Nanobody variants against a bacterial ABM domain-containing protein

The target is a bacterial ABM domain-containing protein with the sequence: MPSAVEITTFRLTPGLTLDAFIAANADIDPWLQTQPGFISRHICLREDGVVVDMLLWDSVEAGHRAANGVTTEMAASPVHAAIDQSTVTWTIAEARHVVIRR

The starting nanobody, numbered sequentially rather than by an antibody scheme, is: QVQLQESGGGLVQPGGSLRLSCAASGFTFSSYPMGWVRQAPGEGREWVSAIFGSGTPTYYADSVKGRFTIARDNVKNTLYLLMDSLKSDDTAVYYCARIFGRLIHSLDGYDYWGQGTQVTVSS

Predicted structure:
């Protein structure tokens, strides 16, 4: 069961499509599978063009570790150039109430 | 221990150029994104520029875009800020800082800071 929710929002660099951004994650997805505490990732596009990148972790600490790893261990990833970094918001919080379909 | 020490500040005329340096030690410099942040007299800190570990990508605040160039030398463990076409509005203490986490543009993502170097642009 997830115990932490990480939410990142951002705009893409001008001219980049969501599909191109998703493709830029080809190296990130397998790296995430190796991260302790990783549960799931959902990448969404809001109607106003903001990307919502939601990850579930088994702890806040696991999410913080991976957030640092994405800008250190995965610093060469093309995903960083796809993001307008000036628009990034980031938060992670413990899940205090969880309902999962049985 | 992580140490960051800036140098190269000084007094310069409007339109002039200056190169800031930041010597890094105590961590694997080439692995970390780094940034420059400035603080003008009586103002809060303003993010200026950032660079990823390999030297790309690079990012700039709109106020300095086209005039400033961030660079790094991973052999010498040194971060640079090349400042051209300087204006009086660029007068500030300039800090070198290490980025930790996903926040490149926000100061909340910066975990270690140098002591700063003064840049003064006046005629």
């Amino acid at each position: 069961m997830p115990s932490a929710v990480e939410i990142t929002t951002f705009r893409l660099t001008p001219g980049l499509t969501l599909d191109a951004f998703i493709a830029a994650n080809a190296d990130i997805d397998p790296w995430l599978q190796t991260q302790p505490g990783f549960i799931s990732r959902h990448i969404c596009l809001r109607e106003d063009g903001v990307v919502v990148d939601m990850l579930l972790w088994d702890s806040v600490e696991a999410g913080h570790r991976a957030a640092n790893g994405v800008t250190t261990e995965m610093a060469a990833s093309p995903v960083h150039a796809a993001i307008d970094q000036s628009t990034v918001t980031w938060t992670i919080a413990e899940a205090r109430h969880v309902v999962i379909r049985r | 221990q992580v140490q960051l020490q800036e140098s190269g500040g000084g007094l310069v005329q409007p339109g002039g150029s200056l190169r800031l340096s930041c010597a890094a030690s105590g961590f694997t410099f080439s692995s970390y994104p780094m940034g420059w942040v400035r603080q003008a007299p009586g103002e809060g800190r303003e993010w200026v520029s950032a660079i990823f570990g390999s030297g790309t990508p690079t990012y700039y605040a709109d106020s300095v875009k086209g005039r400033f160039t961030i660079a790094r030398d991973n052999v010498k463990n040194t971060l640079y800020l090349l400042m051209d076409s300087l204006k009086s509005d660029d007068t500030a203490v300039y800090y070198c800082a290490r980025i930790f986490g996903r926040l490149i543009h926000s100061l909340d993502g910066y975990d270690y800071w140098g002591q700063g170097t003064q840049v003064t642009v006046s005629s």

All structures and effects on binding described here come from computation, and none has been measured.

The first mutant changes the nanobody's F to S at position 52 and H to E at position 105. F52, in CDR2, rests against target T71, A75 and H80, while H105, in CDR3, meets target Q85 and S86. Predicted binding is weaker, so the starting sequence remains the working design. The mutant cannot be placed reliably, but serine probably leaves bare the surface that the phenyl ring covered.

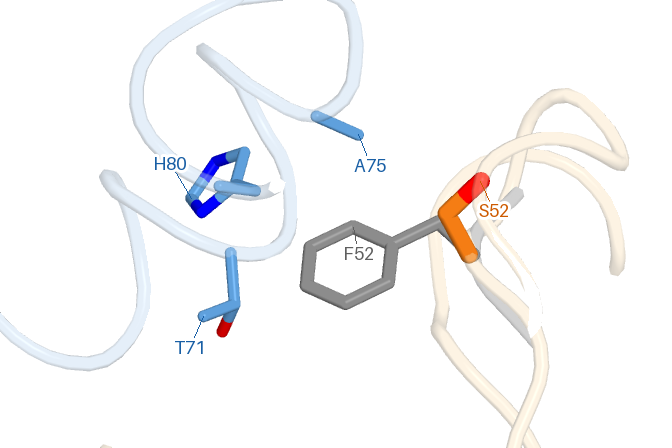
F to S at position 52, overlaid on the starting pose, with the old side chain gray, the new one orange and target T71, A75 and H80 blue. The close-ups each come from a single predicted structure, whose polar contacts are dashed; a bond that most other predictions lack is treated as absent in the text.

The second mutant combines S to N at position 54, R to F at position 102 and I to V at position 104. S54 has no stable partner; in CDR3, R102 forms a salt bridge with target E6 and lies against A67, V70 and W90, and I104 contacts target Q85. Predicted affinity falls. The new contacts are uncertain, though phenylalanine cannot replace the charge pair.

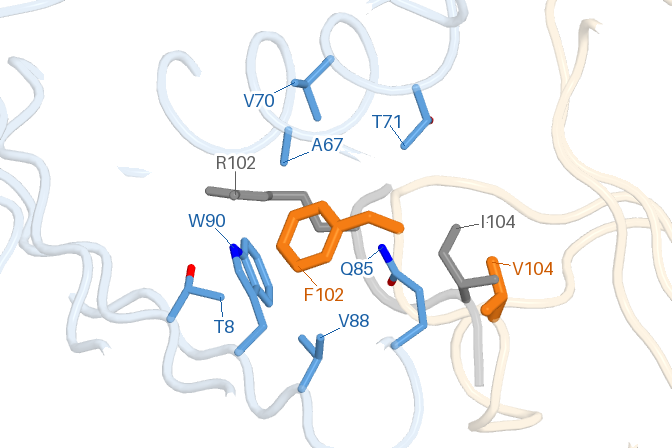
R to F at position 102 and I to V at position 104, with target A67, V70, Q85 and W90.

In CDR1, S to Y at position 31 accompanies P to Y at position 33. S31 grazes target T71 and T72, and P33 sits against T71. The pair is predicted to diminish binding. No dependable structure results, but two large rings may crowd these helical threonines.

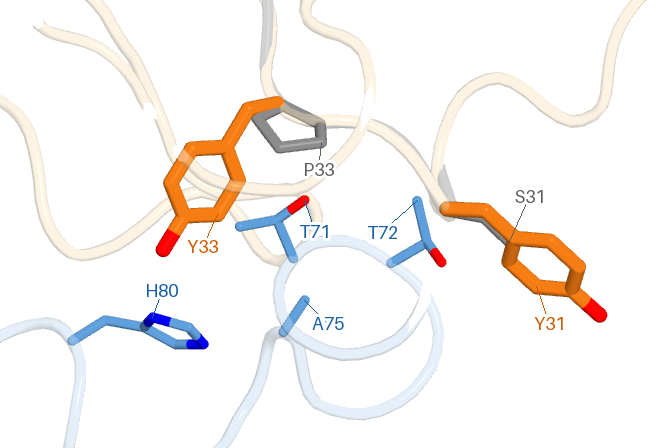
S to Y at position 31 and P to Y at position 33, overlaid on the earlier pose beside target T71 and T72.

F to S at position 52 returns with R to I at position 102 and H to Y at position 105, altering residues that reach target H80, E6 and S86, respectively. This mutant has weaker predicted binding and no well-defined position on the target. Losing both an aromatic contact and a salt bridge is a plausible cause.

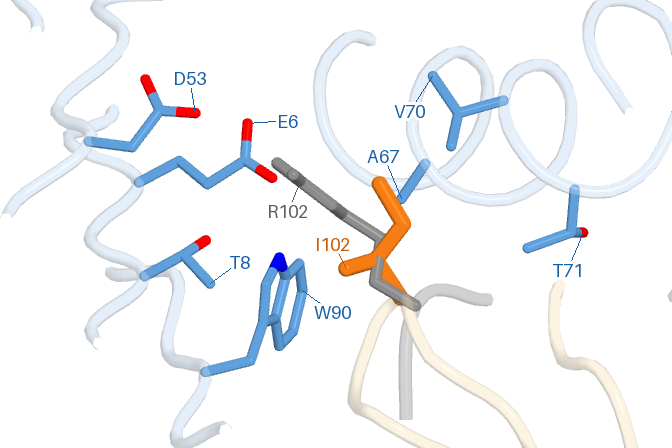
R to I at position 102, with target E6, A67, V70 and W90.

Next come S to K at position 31, at the fringe of the interface, and G to R at position 101, where the CDR3 backbone hydrogen-bonds to target N68 and T71. Predicted affinity drops. The geometry is unresolved, but a backbone so close to the target helix may leave no room for arginine.

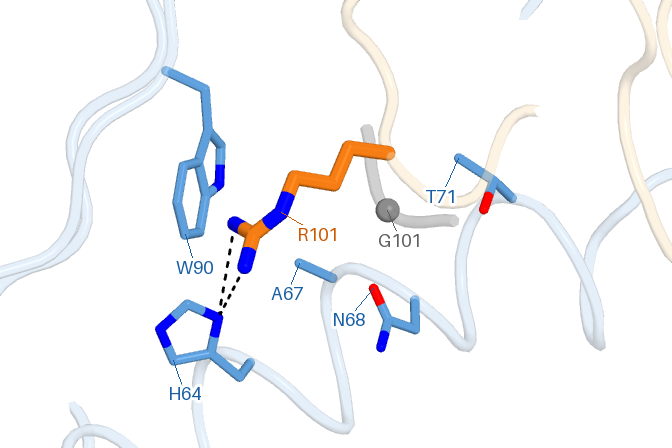
G to R at position 101, with target H64, A67, N68 and T71.

Another mutant carries S to F at position 31, R to N at position 102 and L to G at position 103. S31 makes only glancing contact, whereas R102 and L103 both lean on target W90. The combination is predicted to diminish binding. No trustworthy complex emerges, although shortening both CDR3 side chains would probably uncover the tryptophan and forfeit the salt bridge.

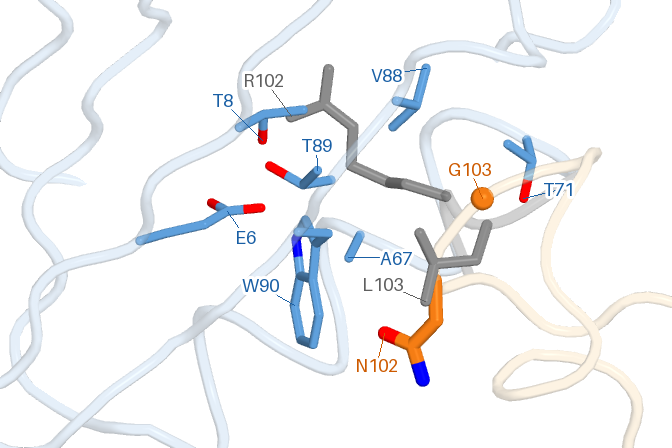
R to N at position 102 and L to G at position 103, superposed on the earlier pose near target E6, V88 and W90.

Y to L at position 32, F to M at position 100 and I to N at position 104 replace residues touching target T72, N68 and Q85, respectively. Binding is predicted to be weaker, and the mutant's placement is in doubt. Removing two rings and a branched hydrophobe may thin the packing across the target's helical surface.

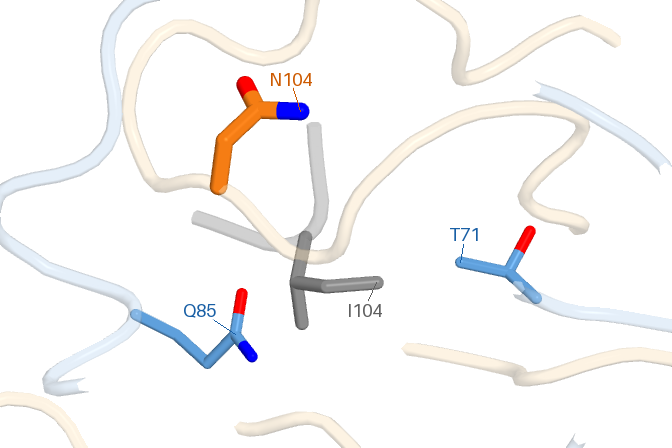
I to N at position 104, superposed on the earlier pose with target T71 and Q85.

Y to I at position 32 is paired with R to G at position 102, affecting the contact with target T72 and the salt bridge to target E6. Predicted affinity falls, leaving the starting sequence as the working design. The new interface is unclear, but glycine supplies neither charge nor side-chain packing and may loosen CDR3.

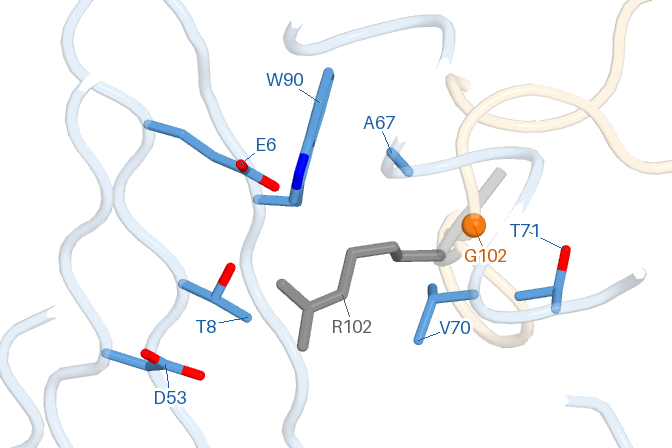
R to G at position 102, with target E6, A67, V70 and W90.

Within CDR2, T to S at position 56 joins Y to W at position 59. T56 brushes target A75, while Y59 hydrogen-bonds to the backbone of target H80 and lies against Q85. These mutations are predicted to boost binding, and both enter the working design. S56 has no persistent contact, and W59 keeps the Q85 packing without the hydrogen bond. The broader indole may cover the glutamine better, but the contacts alone do not explain the gain.

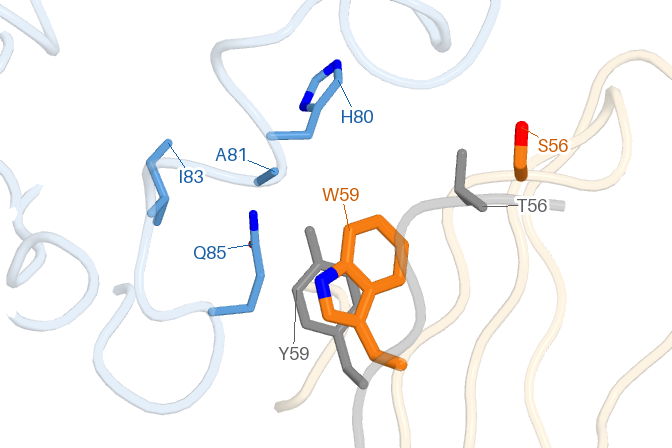
Y to W at position 59 and T to S at position 56, with target H80, I83 and Q85.

On this background, F to M at position 52 and R to N at position 102 replace the ring against target T71, A75 and H80 and the partner of target E6. Predicted affinity falls sharply. No reliable arrangement is found; flexible methionine and short, neutral asparagine may weaken two separate anchors at once.

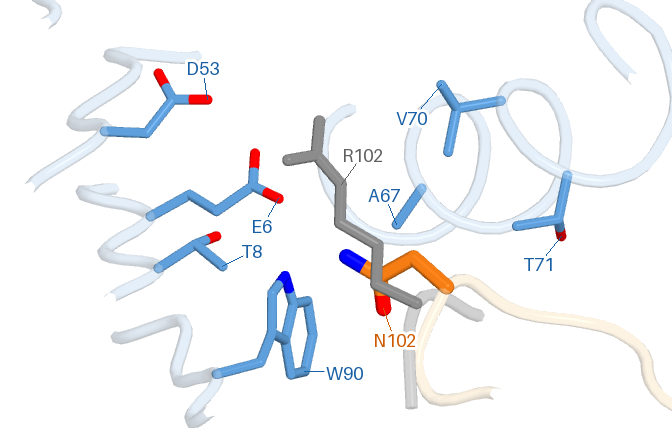
R to N at position 102, with target E6, A67, V70 and W90.

The next mutant has S to L at position 31 and G to H at position 101. In the working design, S31 skims target T72 and the G101 backbone hydrogen-bonds to target T71. Predicted binding weakens. Its contacts cannot be assigned, but histidine, like arginine, may hold the loop away from the helix.

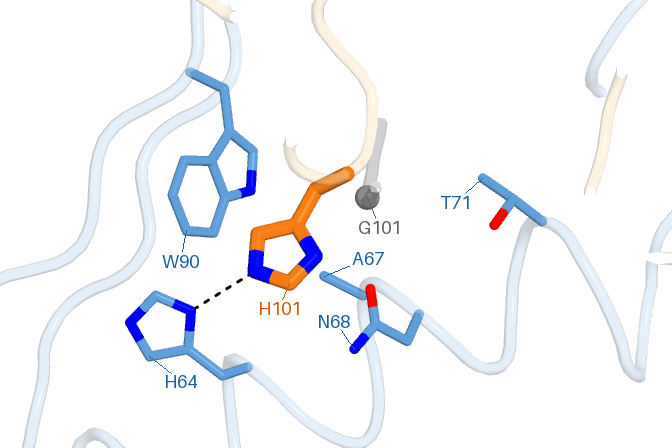
G to H at position 101, with target H64, A67, N68 and T71.

R to F at position 102 is now combined with H to L at position 105. The arginine reaches target E6, A67, V70 and W90, and the histidine target Q85 and S86. Predicted binding is much weaker, with no settled binding mode. Hydrophobic bulk seems a poor substitute where the partners include charged and polar groups.

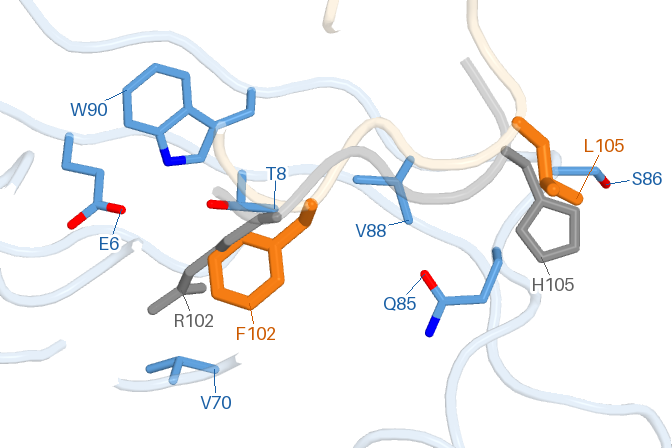
R to F at position 102 and H to L at position 105, with target E6, Q85, S86 and W90.

The same contacts are at stake with R to M at position 102 and H to K at position 105. This pair is predicted to diminish binding greatly. The structure is again uncertain. Methionine mimics arginine's nonpolar stem without its charge, and a lysine farther along the loop apparently does not compensate.

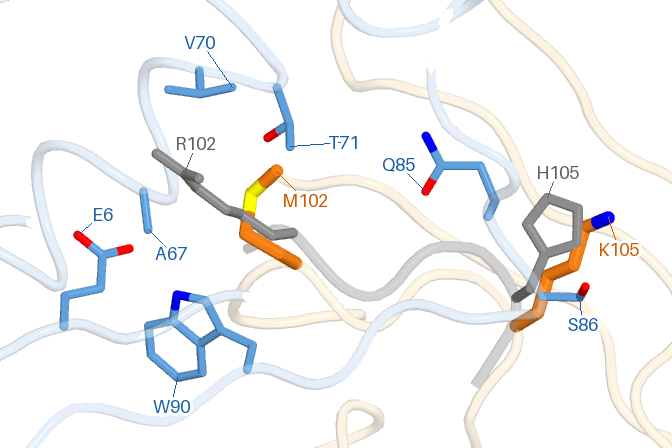
R to M at position 102 and H to K at position 105, with target E6, Q85, S86 and W90.

S to D at position 31, P to A at position 33 and I to Y at position 104 come together. P33 rests on target T71, while S31 and I104 only graze target T72 and Q85, respectively. Predicted affinity rises, and this mutant becomes the working design. Y104 spans target T71 and Q85 and hydrogen-bonds to the latter, the D31 backbone bonds to target N68, and A33 lightly touches T71 and T72. Elsewhere, binder G53 gains a backbone-to-backbone hydrogen bond with target T71 and F100 reaches target H64, while R102 loses target V70 and H105 loses target S86. Tyrosine may fill a gap while alanine lets the loops resettle, though their contributions cannot be separated.

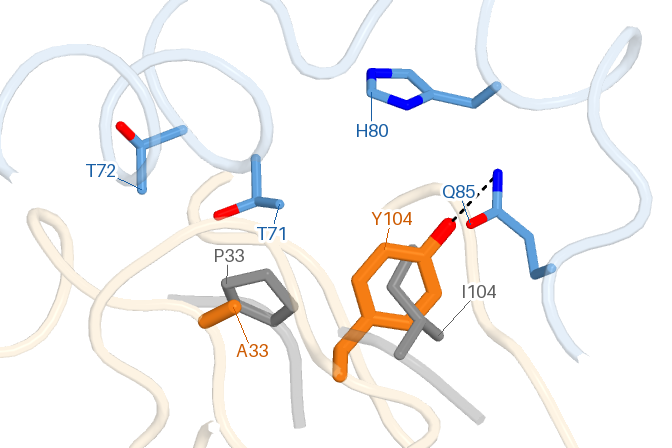
I to Y at position 104 and P to A at position 33, with target T71, T72, H80 and Q85.

In CDR3, I to V at position 99 accompanies L to E at position 103. I99 scarcely reaches target N68, and L103 lies on target V88 and W90. The pair is predicted to boost binding greatly, and both mutations are carried forward. V99 has no regular partner, whereas E103 contacts target V88, T89 and W90 and hydrogen-bonds to the W90 backbone. Binder S54 also gains a backbone bond to target T71, F100 meets target W90, and H105 regains target S86. Glutamate plausibly preserves packing through its methylenes while its carboxylate engages the strand's backbone, although valine may also contribute.

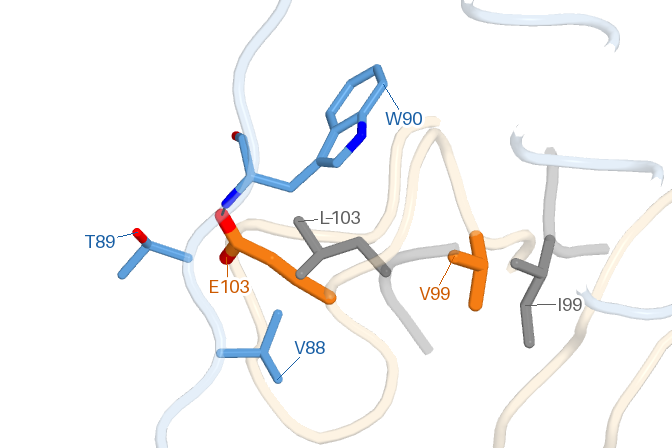
L to E at position 103 and I to V at position 99, with target V88, T89 and W90.

D to K at position 31 and F to W at position 52 follow. D31 now only brushes target N68, T71 and T72, while F52 still covers T71, A75 and H80. Predicted affinity falls steeply. W52 keeps the same partners and K31 remains peripheral, but A33 loses its packing on target T71, and G53 and S54 lose their backbone bonds to it. New hydrogen bonds from F100 to target H64 and from H105 to target Q85 evidently do not offset this. The larger ring may push CDR2 off the helix, though the charge reversal could matter too.

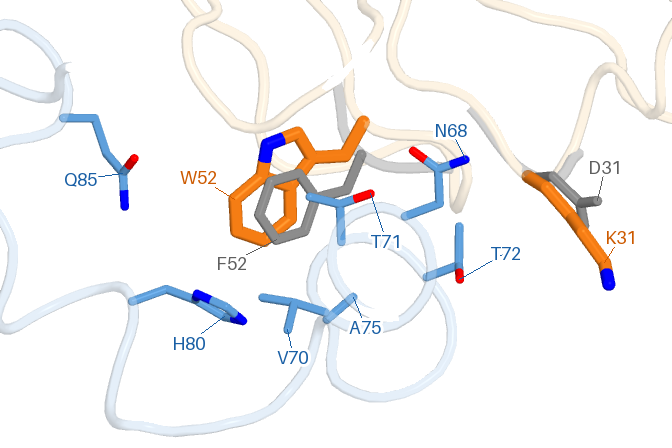
F to W at position 52 and D to K at position 31, with target N68, T71, T72, A75 and H80.

Another mutant brings S to G at position 54, R to K at position 102 and E to G at position 103. The S54 backbone bonds to target T71, R102 now rests on target A67 and W90 without its earlier salt bridge, and E103 engages target V88 through W90. Binding is predicted to be far weaker. The nanobody sits differently, with G54 still bonding to T71, but K102 merely grazing target I92 and G103 skimming W90 and I92. A lost grip on this strand is the likely cause.

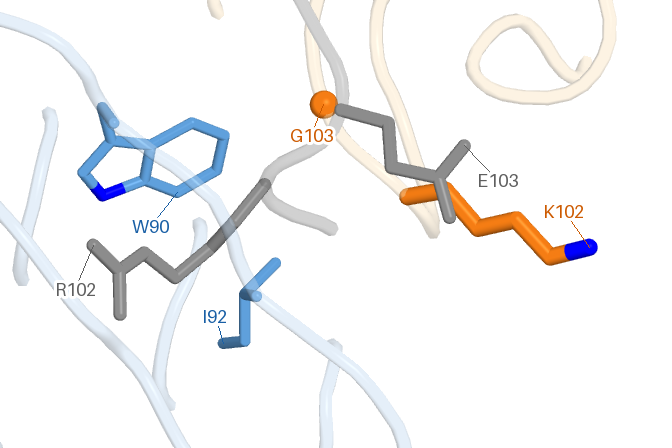
R to K at position 102 and E to G at position 103, with the old binder overlaid on the new pose near target W90 and I92.

G to N at position 53 and G to I at position 101 add side chains to two binder loops. G53 bonds backbone to backbone with target T71, and G101 now lightly touches target H64, A67 and W90. Predicted affinity drops greatly, and no credible placement is obtained. Either glycine may permit a close approach or a backbone conformation that larger residues disfavor.

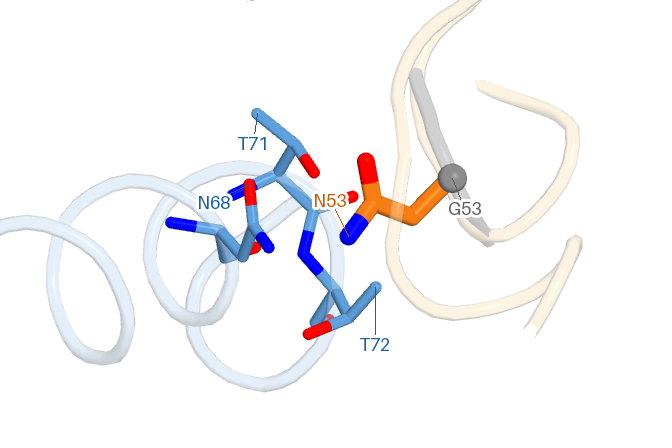
G to N at position 53, overlaid on the earlier pose with target N68, T71 and T72.

The best design overall carries D31, A33, S56, W59, V99, E103 and Y104. Its interface is modelled with confidence, and its predicted binding is far stronger than that of the start. Its sequence is: QVQLQESGGGLVQPGGSLRLSCAASGFTFSDYAMGWVRQAPGEGREWVSAIFGSGSPTWYADSVKGRFTIARDNVKNTLYLLMDSLKSDDTAVYYCARVFGREYHSLDGYDYWGQGTQVTVSS

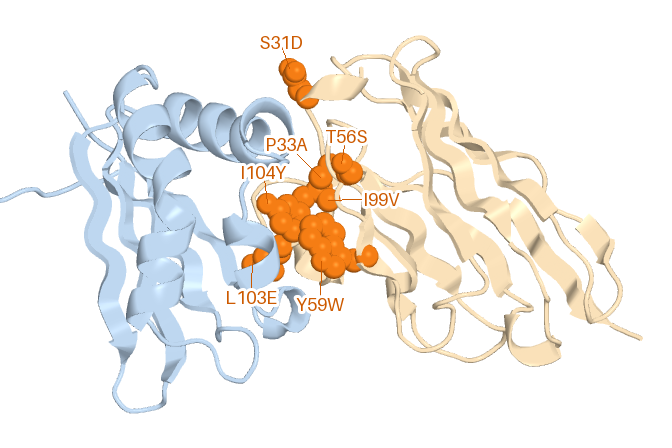
The final complex, with the target pale blue, the binder pale orange and side chains that differ from the start as orange spheres.

The predictions favor a binder that fits closely around target T71 while holding the strand at target W90. At the first site, this means a small A33, a phenyl ring at position 52 against target T71, A75 and H80, and backbone hydrogen bonds from G53 and S54. At the second, it means arginine at position 102 across target A67 and W90, and glutamate at position 103 for both packing and a bond to the target backbone. Aromatic side chains complete the interface: Y32 and F100 meet target H64, while W59, Y104 and H105 gather around target Q85.

The predictions argue against bulk at binder positions 53 and 101, glycine at 103, and exchanging F52, R102 or H105, since every mutant that replaces one of these three has weaker predicted binding, even with substitutes as similar as tryptophan at 52 or lysine at 102. Because every mutant carries several mutations, these preferences remain inferences from combinations.